# A Minibinder on the Helical Face of an EF-Hand Protein

Target, an EF-hand domain-containing protein from Gigasporaceae (possibly one domain of it): MASKLSNEELKKIFNTFDNNGNGKLSYSEIESTVLRTYPEFSSRKKVIMRAYKQADGSKNGYIEIGEFGIFLDSLNHFYELYEIFQKIDKDHDGRINFDDFKKGRKVLKLIDLSEAELKAEFDKIDMNHGGLILFDEFCNYAIKRNIAAQVH

Starting binder, 65 residues: MTKEEYEKLMAEKFKEIKEKNPGKPVVPLLAKLMFYPYVKELKKASPEERKKIFKEYESNLERLQ

The site is a largely hydrophobic face of the target, covered mainly by binder helix 2. Binder P25 and V26 meet target Y38, F41, L75, N76 and Y79. Binder L29, L30 and L33 lie across a patch that includes target I13, F17, T37 and L72. Binder helix 3 reaches target M1, L5 and E9, near the N-terminus.

All structures and outcomes here come from computation, and none from experiment. Each step edits the reference, meaning the best design so far, and is compared with it.

## The N-terminal edge and the target's Y38

Step 1 is R63K. In the starting binder, R63 of helix 3 forms a salt bridge with target E9. The calculation is indifferent to the edit, and the reference stands. Lysine keeps the bridge and also touches target L5, so either positive side chain appears to serve.

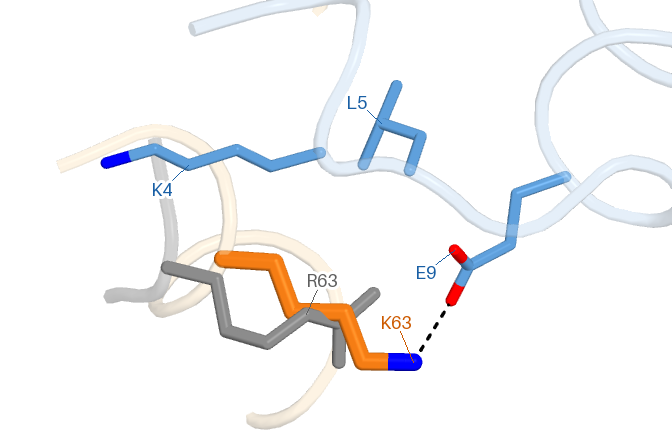
R63K beside target K4, L5 and E9, with the old side chain in gray, the new one in orange and the target's residues in blue. The close-ups each come from a single predicted structure, whose polar contacts are dashed; a bond that most other predictions lack is treated as absent in the text.

Step 2, P37V+R63K, pairs that edit with a change at binder P37, which rests on target K12. The pair ranks higher and becomes the reference. V37 still meets target K12, K63 now only grazes target K4, and binder Y38 gains a hydrogen bond to target E9. Since R63K alone is neutral, valine probably makes the difference, perhaps by restoring a backbone hydrogen bond that proline denies helix 2.

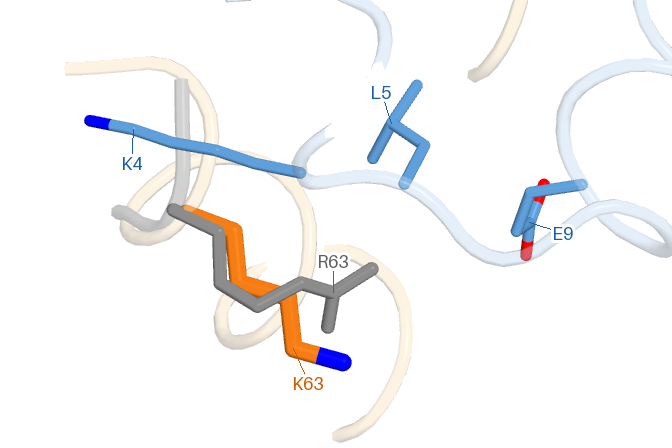
R63K with target K4, L5 and E9.

Step 3, P28V, replaces another helix 2 proline, this one lying against target Y38. The ranking hardly moves, and the edit is set aside. Valine meets the same ring. Proline is well tolerated near the start of a helix, so there may be little to relieve here.

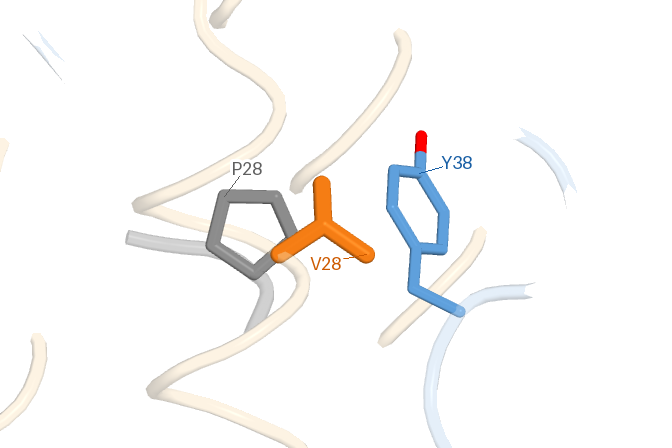
P28V next to target Y38.

## Helix 2 across the hydrophobic patch

Step 4 is L30I+M34V. Binder L30 spans target I13 and L72, and binder M34 also touches I13. The predicted effect is negative, so neither edit is kept. Both new residues meet target I13, but I30 misses L72, while binder K63 regains its bridge to target E9. Side chains branched close to the backbone may reach less well and suit a helix less, though the two edits cannot be judged separately.

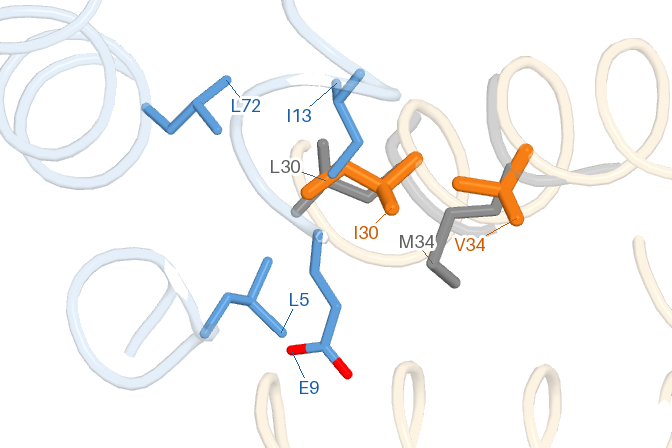
L30I+M34V among target L5, E9, I13 and L72.

Step 5 combines F14L+P28V+K32E. Binder F14, in helix 1, has no steady target contact, P28 lies on target Y38, and K32 rests on target T37 and hydrogen-bonds to its backbone. The calculation favors the set, and all three edits enter the reference.

L14 stays off the target, V28 keeps its contact, and E32 meets target T37 without the hydrogen bond. Binder L30 and Y36 gain target M1 and T16, respectively, while binder K18 loses a salt bridge to target E40 and V26 loses target L72. These exchanges do not clearly explain the gain. P28V alone is neutral, and F14L and K32E remain unseparated.

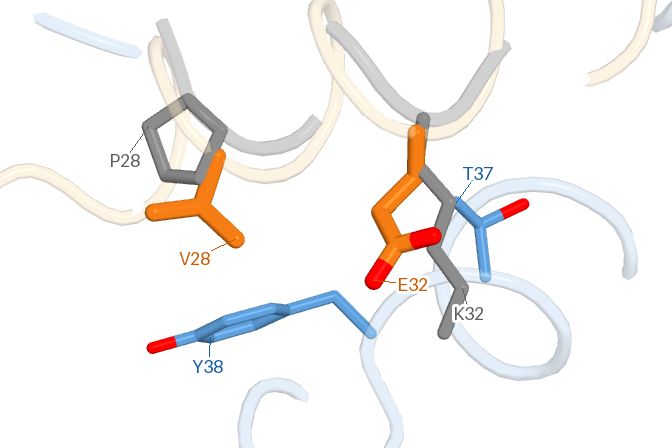
K32E and P28V with target T37 and Y38.

Step 6, V27I, enlarges a binder residue that touches target M1. The design ranks about level, and valine stays. Isoleucine meets only the same methionine, so its extra carbon seems to find nothing more to cover.

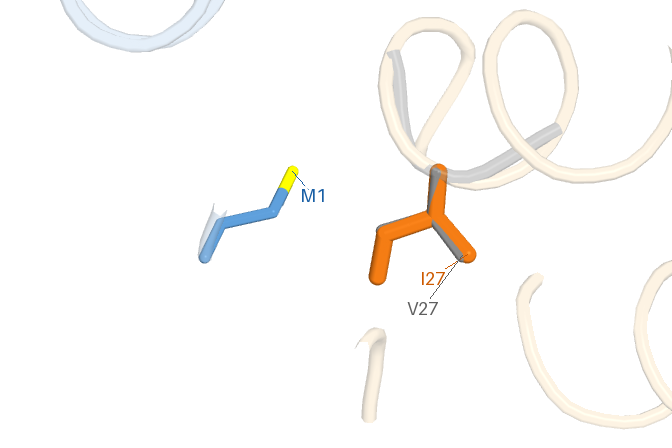
V27I beside target M1.

Step 7 is L30S+L64F. Binder L30 now contacts target M1, I13 and L72, while L64 in helix 3 leans on target L5. The pair is strongly disfavored and is discarded. The model cannot place the binder reliably, so no new contacts can be read. A small polar serine could leave the hydrophobic patch uncovered, but the bulkier phenylalanine may also be responsible.

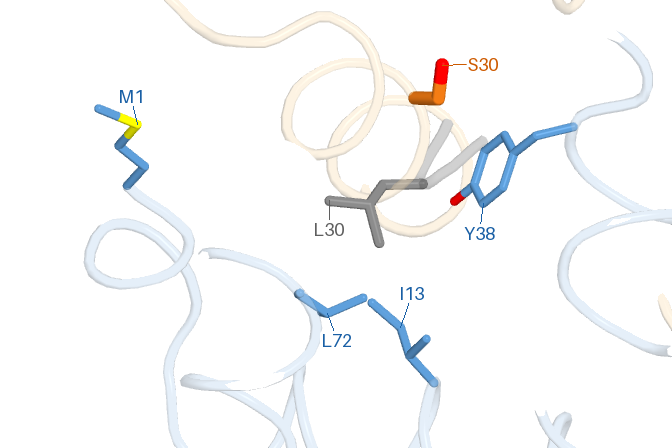
L30S with target M1, I13, Y38 and L72.

Step 8, L29T, changes a binder leucine seated against target V34 and T37. It ranks far lower, and the reference keeps leucine. Threonine hydrogen-bonds to target T37 but no longer reaches V34. This single edit suggests that nonpolar coverage here is worth much more than an added polar bond.

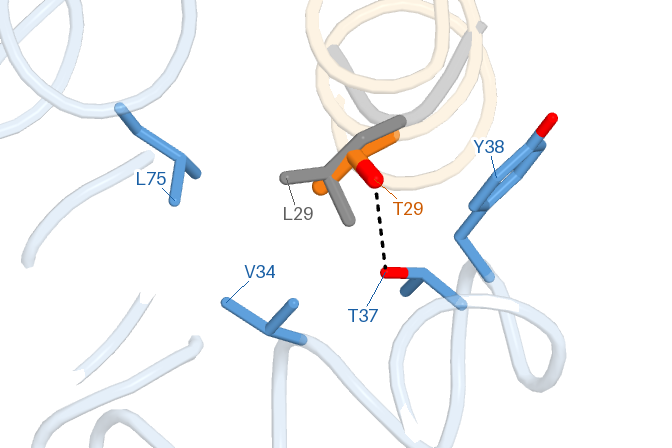
L29T near target V34, T37, Y38 and L75.

Step 9 is V37M+Y38F. Binder V37 touches target K12, and binder Y38 lies against target E9 and donates a hydrogen bond to it. The predicted effect is strongly negative, and both edits are dropped.

M37 spreads over target K12, I13 and T16, while F38 has no steady contact. Binder L33 and M34 lose target I13 and binder Y36 loses target T16, although K63 bridges to target E9. Methionine may displace its neighbors, the missing hydroxyl may matter, or both.

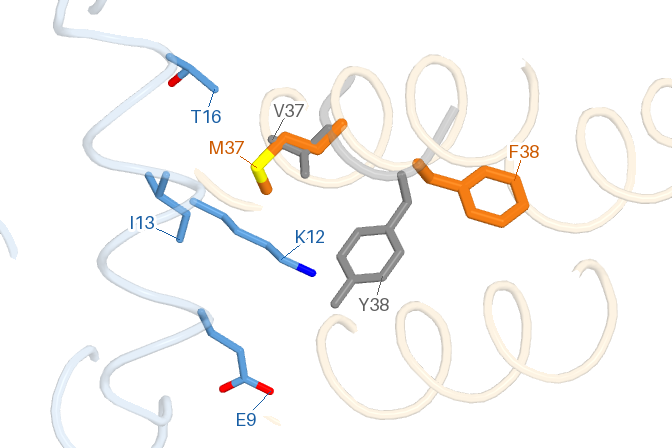
V37M+Y38F with target E9, K12, I13 and T16.

Step 10 is G23T+L29F. Binder G23, in a loop, only brushes target Y79, and L29 sits on target V34 and T37. This design ranks lower and is not retained. T23 remains marginal, while F29 adds target F17. Binder V26 gains target F41, but V27 loses target M1 and L33 loses target I13. The ring may shift the helix, though replacing a flexible loop glycine could carry its own cost.

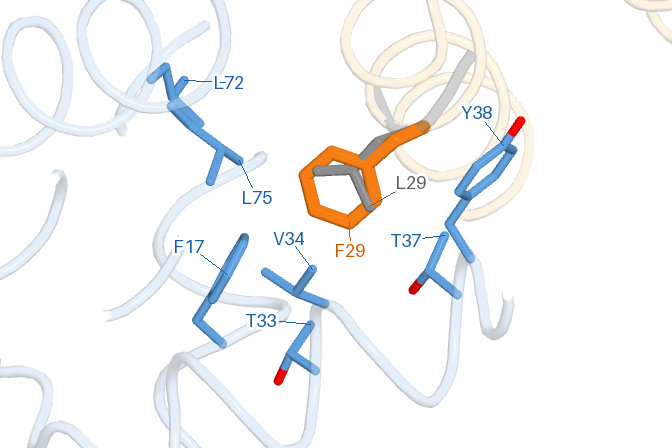
L29F amid target F17, T33, V34, T37, Y38, L72 and L75.

In step 11, L29T+K63Y, the edits fall on the binder leucine over target V34 and T37 and the lysine against target K4 and L5. The calculation strongly disfavors them, leaving the reference unchanged. No dependable binding arrangement emerges. L29T is already costly alone, so this says little about tyrosine except that it offers no rescue.

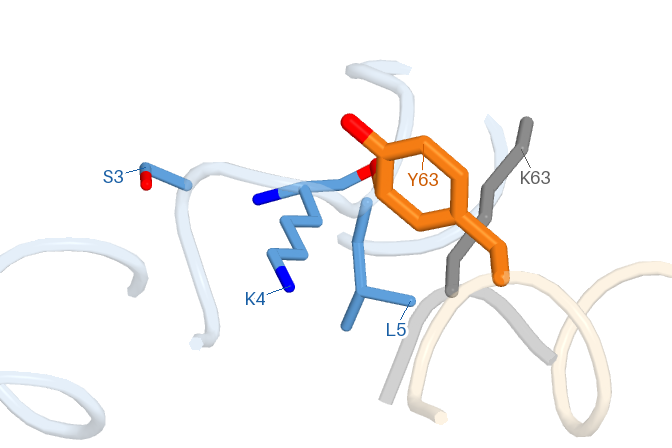
K63Y near target S3, K4 and L5.

Step 12, L29E+Y36L, alters the same leucine along with binder Y36, which touches target T16. The result ranks far lower and is set aside. The binder's position is too uncertain to assign contacts. Burying a charge beside target V34 would be expensive, in keeping with the threonine result, but Y36L may contribute.

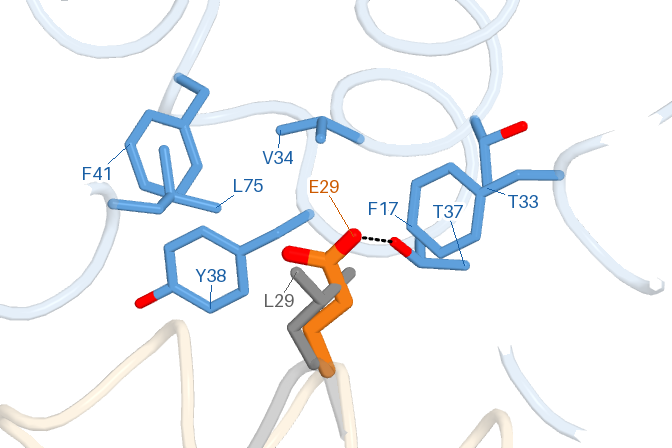
L29E with target F17, T33, V34, T37, Y38, F41 and L75.

## Around the target's E9 and the binder's loop

Step 13 is N60Y. Binder N60, in helix 3, touches target E9 and hydrogen-bonds to it. The predicted effect is positive, and Y60 joins the reference. The ring lies across target L5, E9 and I13. Binder K63 bridges to target E9 and M34 trades target L5 for K12, while binder Y36 loses target T16 and binder Y38 loses its hydrogen bond to target E9. Broader packing plausibly outweighs the lost polar bonds.

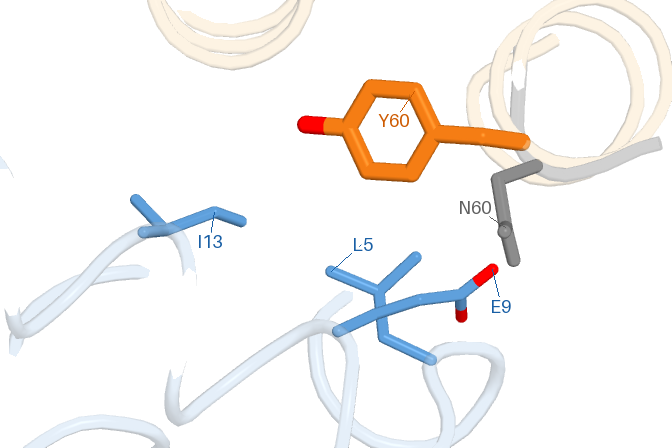
N60Y against target L5, E9 and I13.

Step 14, M10L+P22K, changes binder residues in helix 1 and the following loop, neither in steady contact with the target. The pair is favored by the calculation and carried forward. L10 remains off the interface, and K22 just skims target Y38. The contacts do not account for the gain, and neither edit can be singled out.

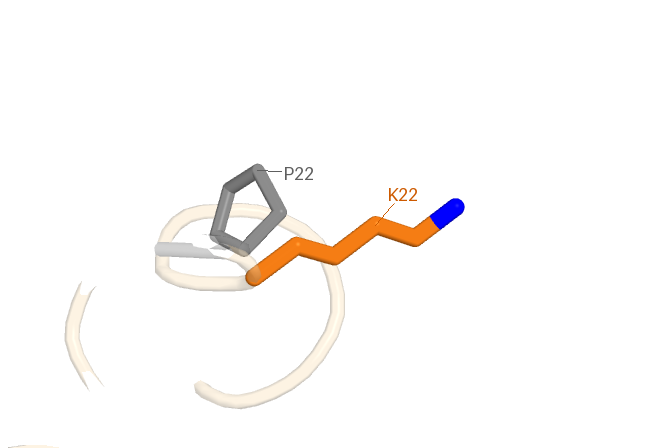
P22K, with no target residue close enough to be drawn.

Step 15 tries Y38F alone, with binder Y38 now only grazing target K12. The predicted effect is neutral, and tyrosine stays. F38 settles against target K12. The hydroxyl no longer bonds to target E9 in this reference, which may be why it is dispensable. That leaves its role in step 9 open.

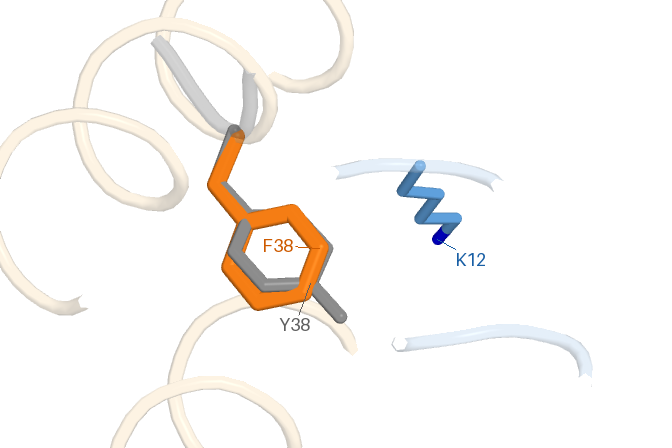
Binder Y38F beside target K12.

## The aromatic cluster and the length of helix 2

Step 16 is P25D+L33F. Binder P25 nests among target Y38, F41 and Y79, and L33 covers target I13, F17 and T37. The pair ranks far lower and is dropped.

D25 keeps its neighbors, hydrogen-bonds to both target tyrosines and forms a salt bridge with target R44, while F33 adds target V34. Binder G23 and V26 gain target Y79 and L29 gains target Y38, but M34 loses target K12 and K63 loses target K4 and L5. The new bonds may not repay the cost of stripping water from aspartate, or the larger ring may tilt the binder.

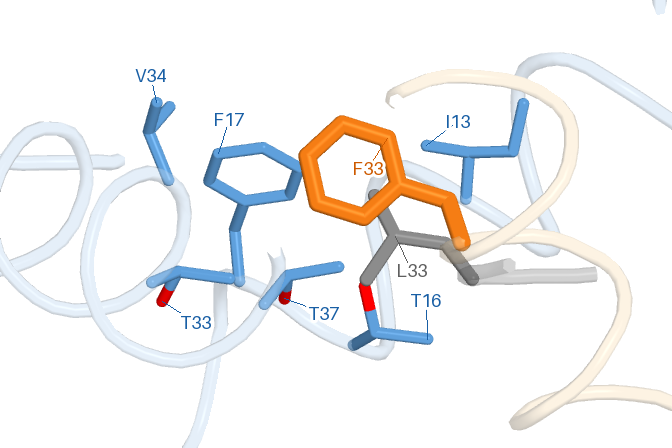
L33F among target I13, T16, F17, T33, V34 and T37.

Step 17 is P25A+V28N+E41R. Binder P25 sits in the aromatic cluster, V28 touches target Y38, and E41 forms a salt bridge with target K12. The calculation disfavors the set, so the reference holds.

A25 and N28 keep the old partners, but R41 puts a positive charge beside target K12. Binder L29 gains target Y38, and L30 and Y60 pick up target I13 as L33 loses it. Binder M34 and V37 also lose target E9 and K12, respectively. Repulsion is a plausible cause, though it is not isolated from the other edits.

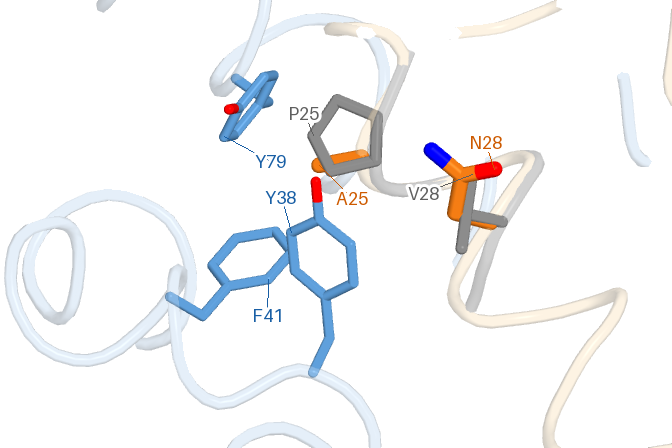
P25A and V28N with target Y38, F41 and Y79.

## Where helices 2 and 3 meet the target's first helix

Step 18 is M34H+K63Y. Binder M34 extends over target E9, K12 and I13, while K63 touches target K4 and L5 and bridges to E9. The predicted effect is large and negative, and neither edit is kept. The model finds no trustworthy placement. Histidine is more polar and rigid than methionine, and tyrosine cannot form the salt bridge, so either could be at fault.

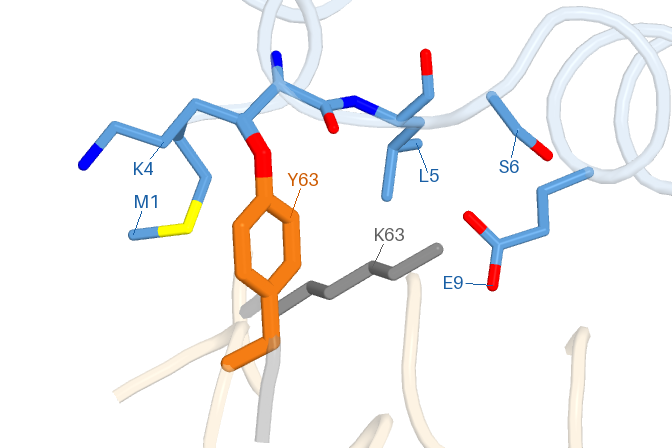
K63Y with target M1, K4, L5, S6 and E9.

Step 19, Y60N, returns asparagine to a binder position where tyrosine now rests on target L5 and E9. It ranks lower, and Y60 remains. N60 touches both residues, and both it and binder Y38 hydrogen-bond to target E9. Binder L30 trades target M1 for I13, M34 loses target K12, and K63 loses its packing against target E9. As in step 13, the broad ring appears more valuable than those hydrogen bonds.

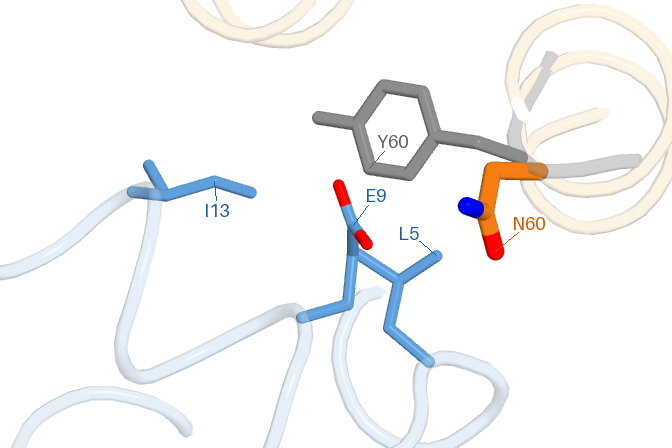
Y60N near target L5, E9 and I13.

## The interface as a whole

The best design is the reference from step 14, carrying M10L+F14L+P22K+P28V+K32E+P37V+N60Y+R63K. It ranks far higher than the starting binder, and its interface is predicted with confidence.

Final binder: MTKEEYEKLLAEKLKEIKEKNKGKPVVVLLAELMFYVYVKELKKASPEERKKIFKEYESYLEKLQ

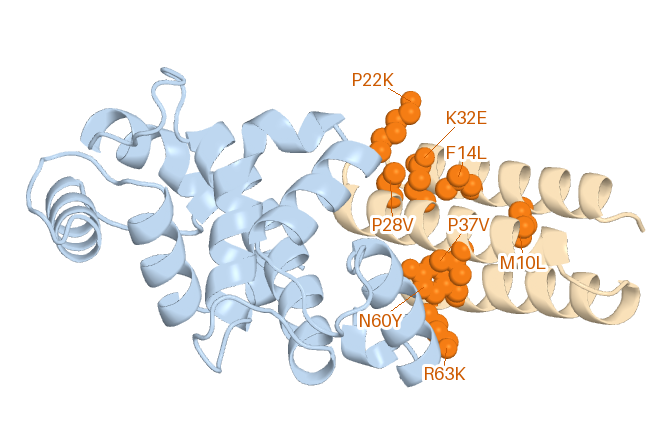
The whole final complex, with the target in pale blue, the binder in pale orange and the side chains that differ from the start as orange spheres.

The predictions favor a nonpolar stripe along binder helix 2. The clearest preference is for leucine at position 29, over target V34 and T37. Binder L30 covers target M1 and L72, L33 covers target I13, F17 and T37, and M34 lies along target E9, K12 and I13. Binder P25 fits the target's aromatic cluster, with V26 beside target M1, L75 and N76. Designs that replace P25, L30, L33 or M34 all rank lower, though each carries other edits too.

Toward the target's N-terminus, the calculation favors tyrosine over asparagine at binder position 60 and, alongside K63, valine over proline at 37. The best design also matches charges, with binder E41 facing target K12 and K63 facing target E9. Binder positions 27, 28 and 63 accept conservative changes, as does 38 once its hydrogen bond is gone.

The predictions argue against polar or charged residues in the hydrophobic patch and, less conclusively, against extra bulk at binder positions 29, 33 and 37, tyrosine at 63, or a positive charge beside target K12. On this surface they tend to favor well-fitted nonpolar packing over added hydrogen bonds.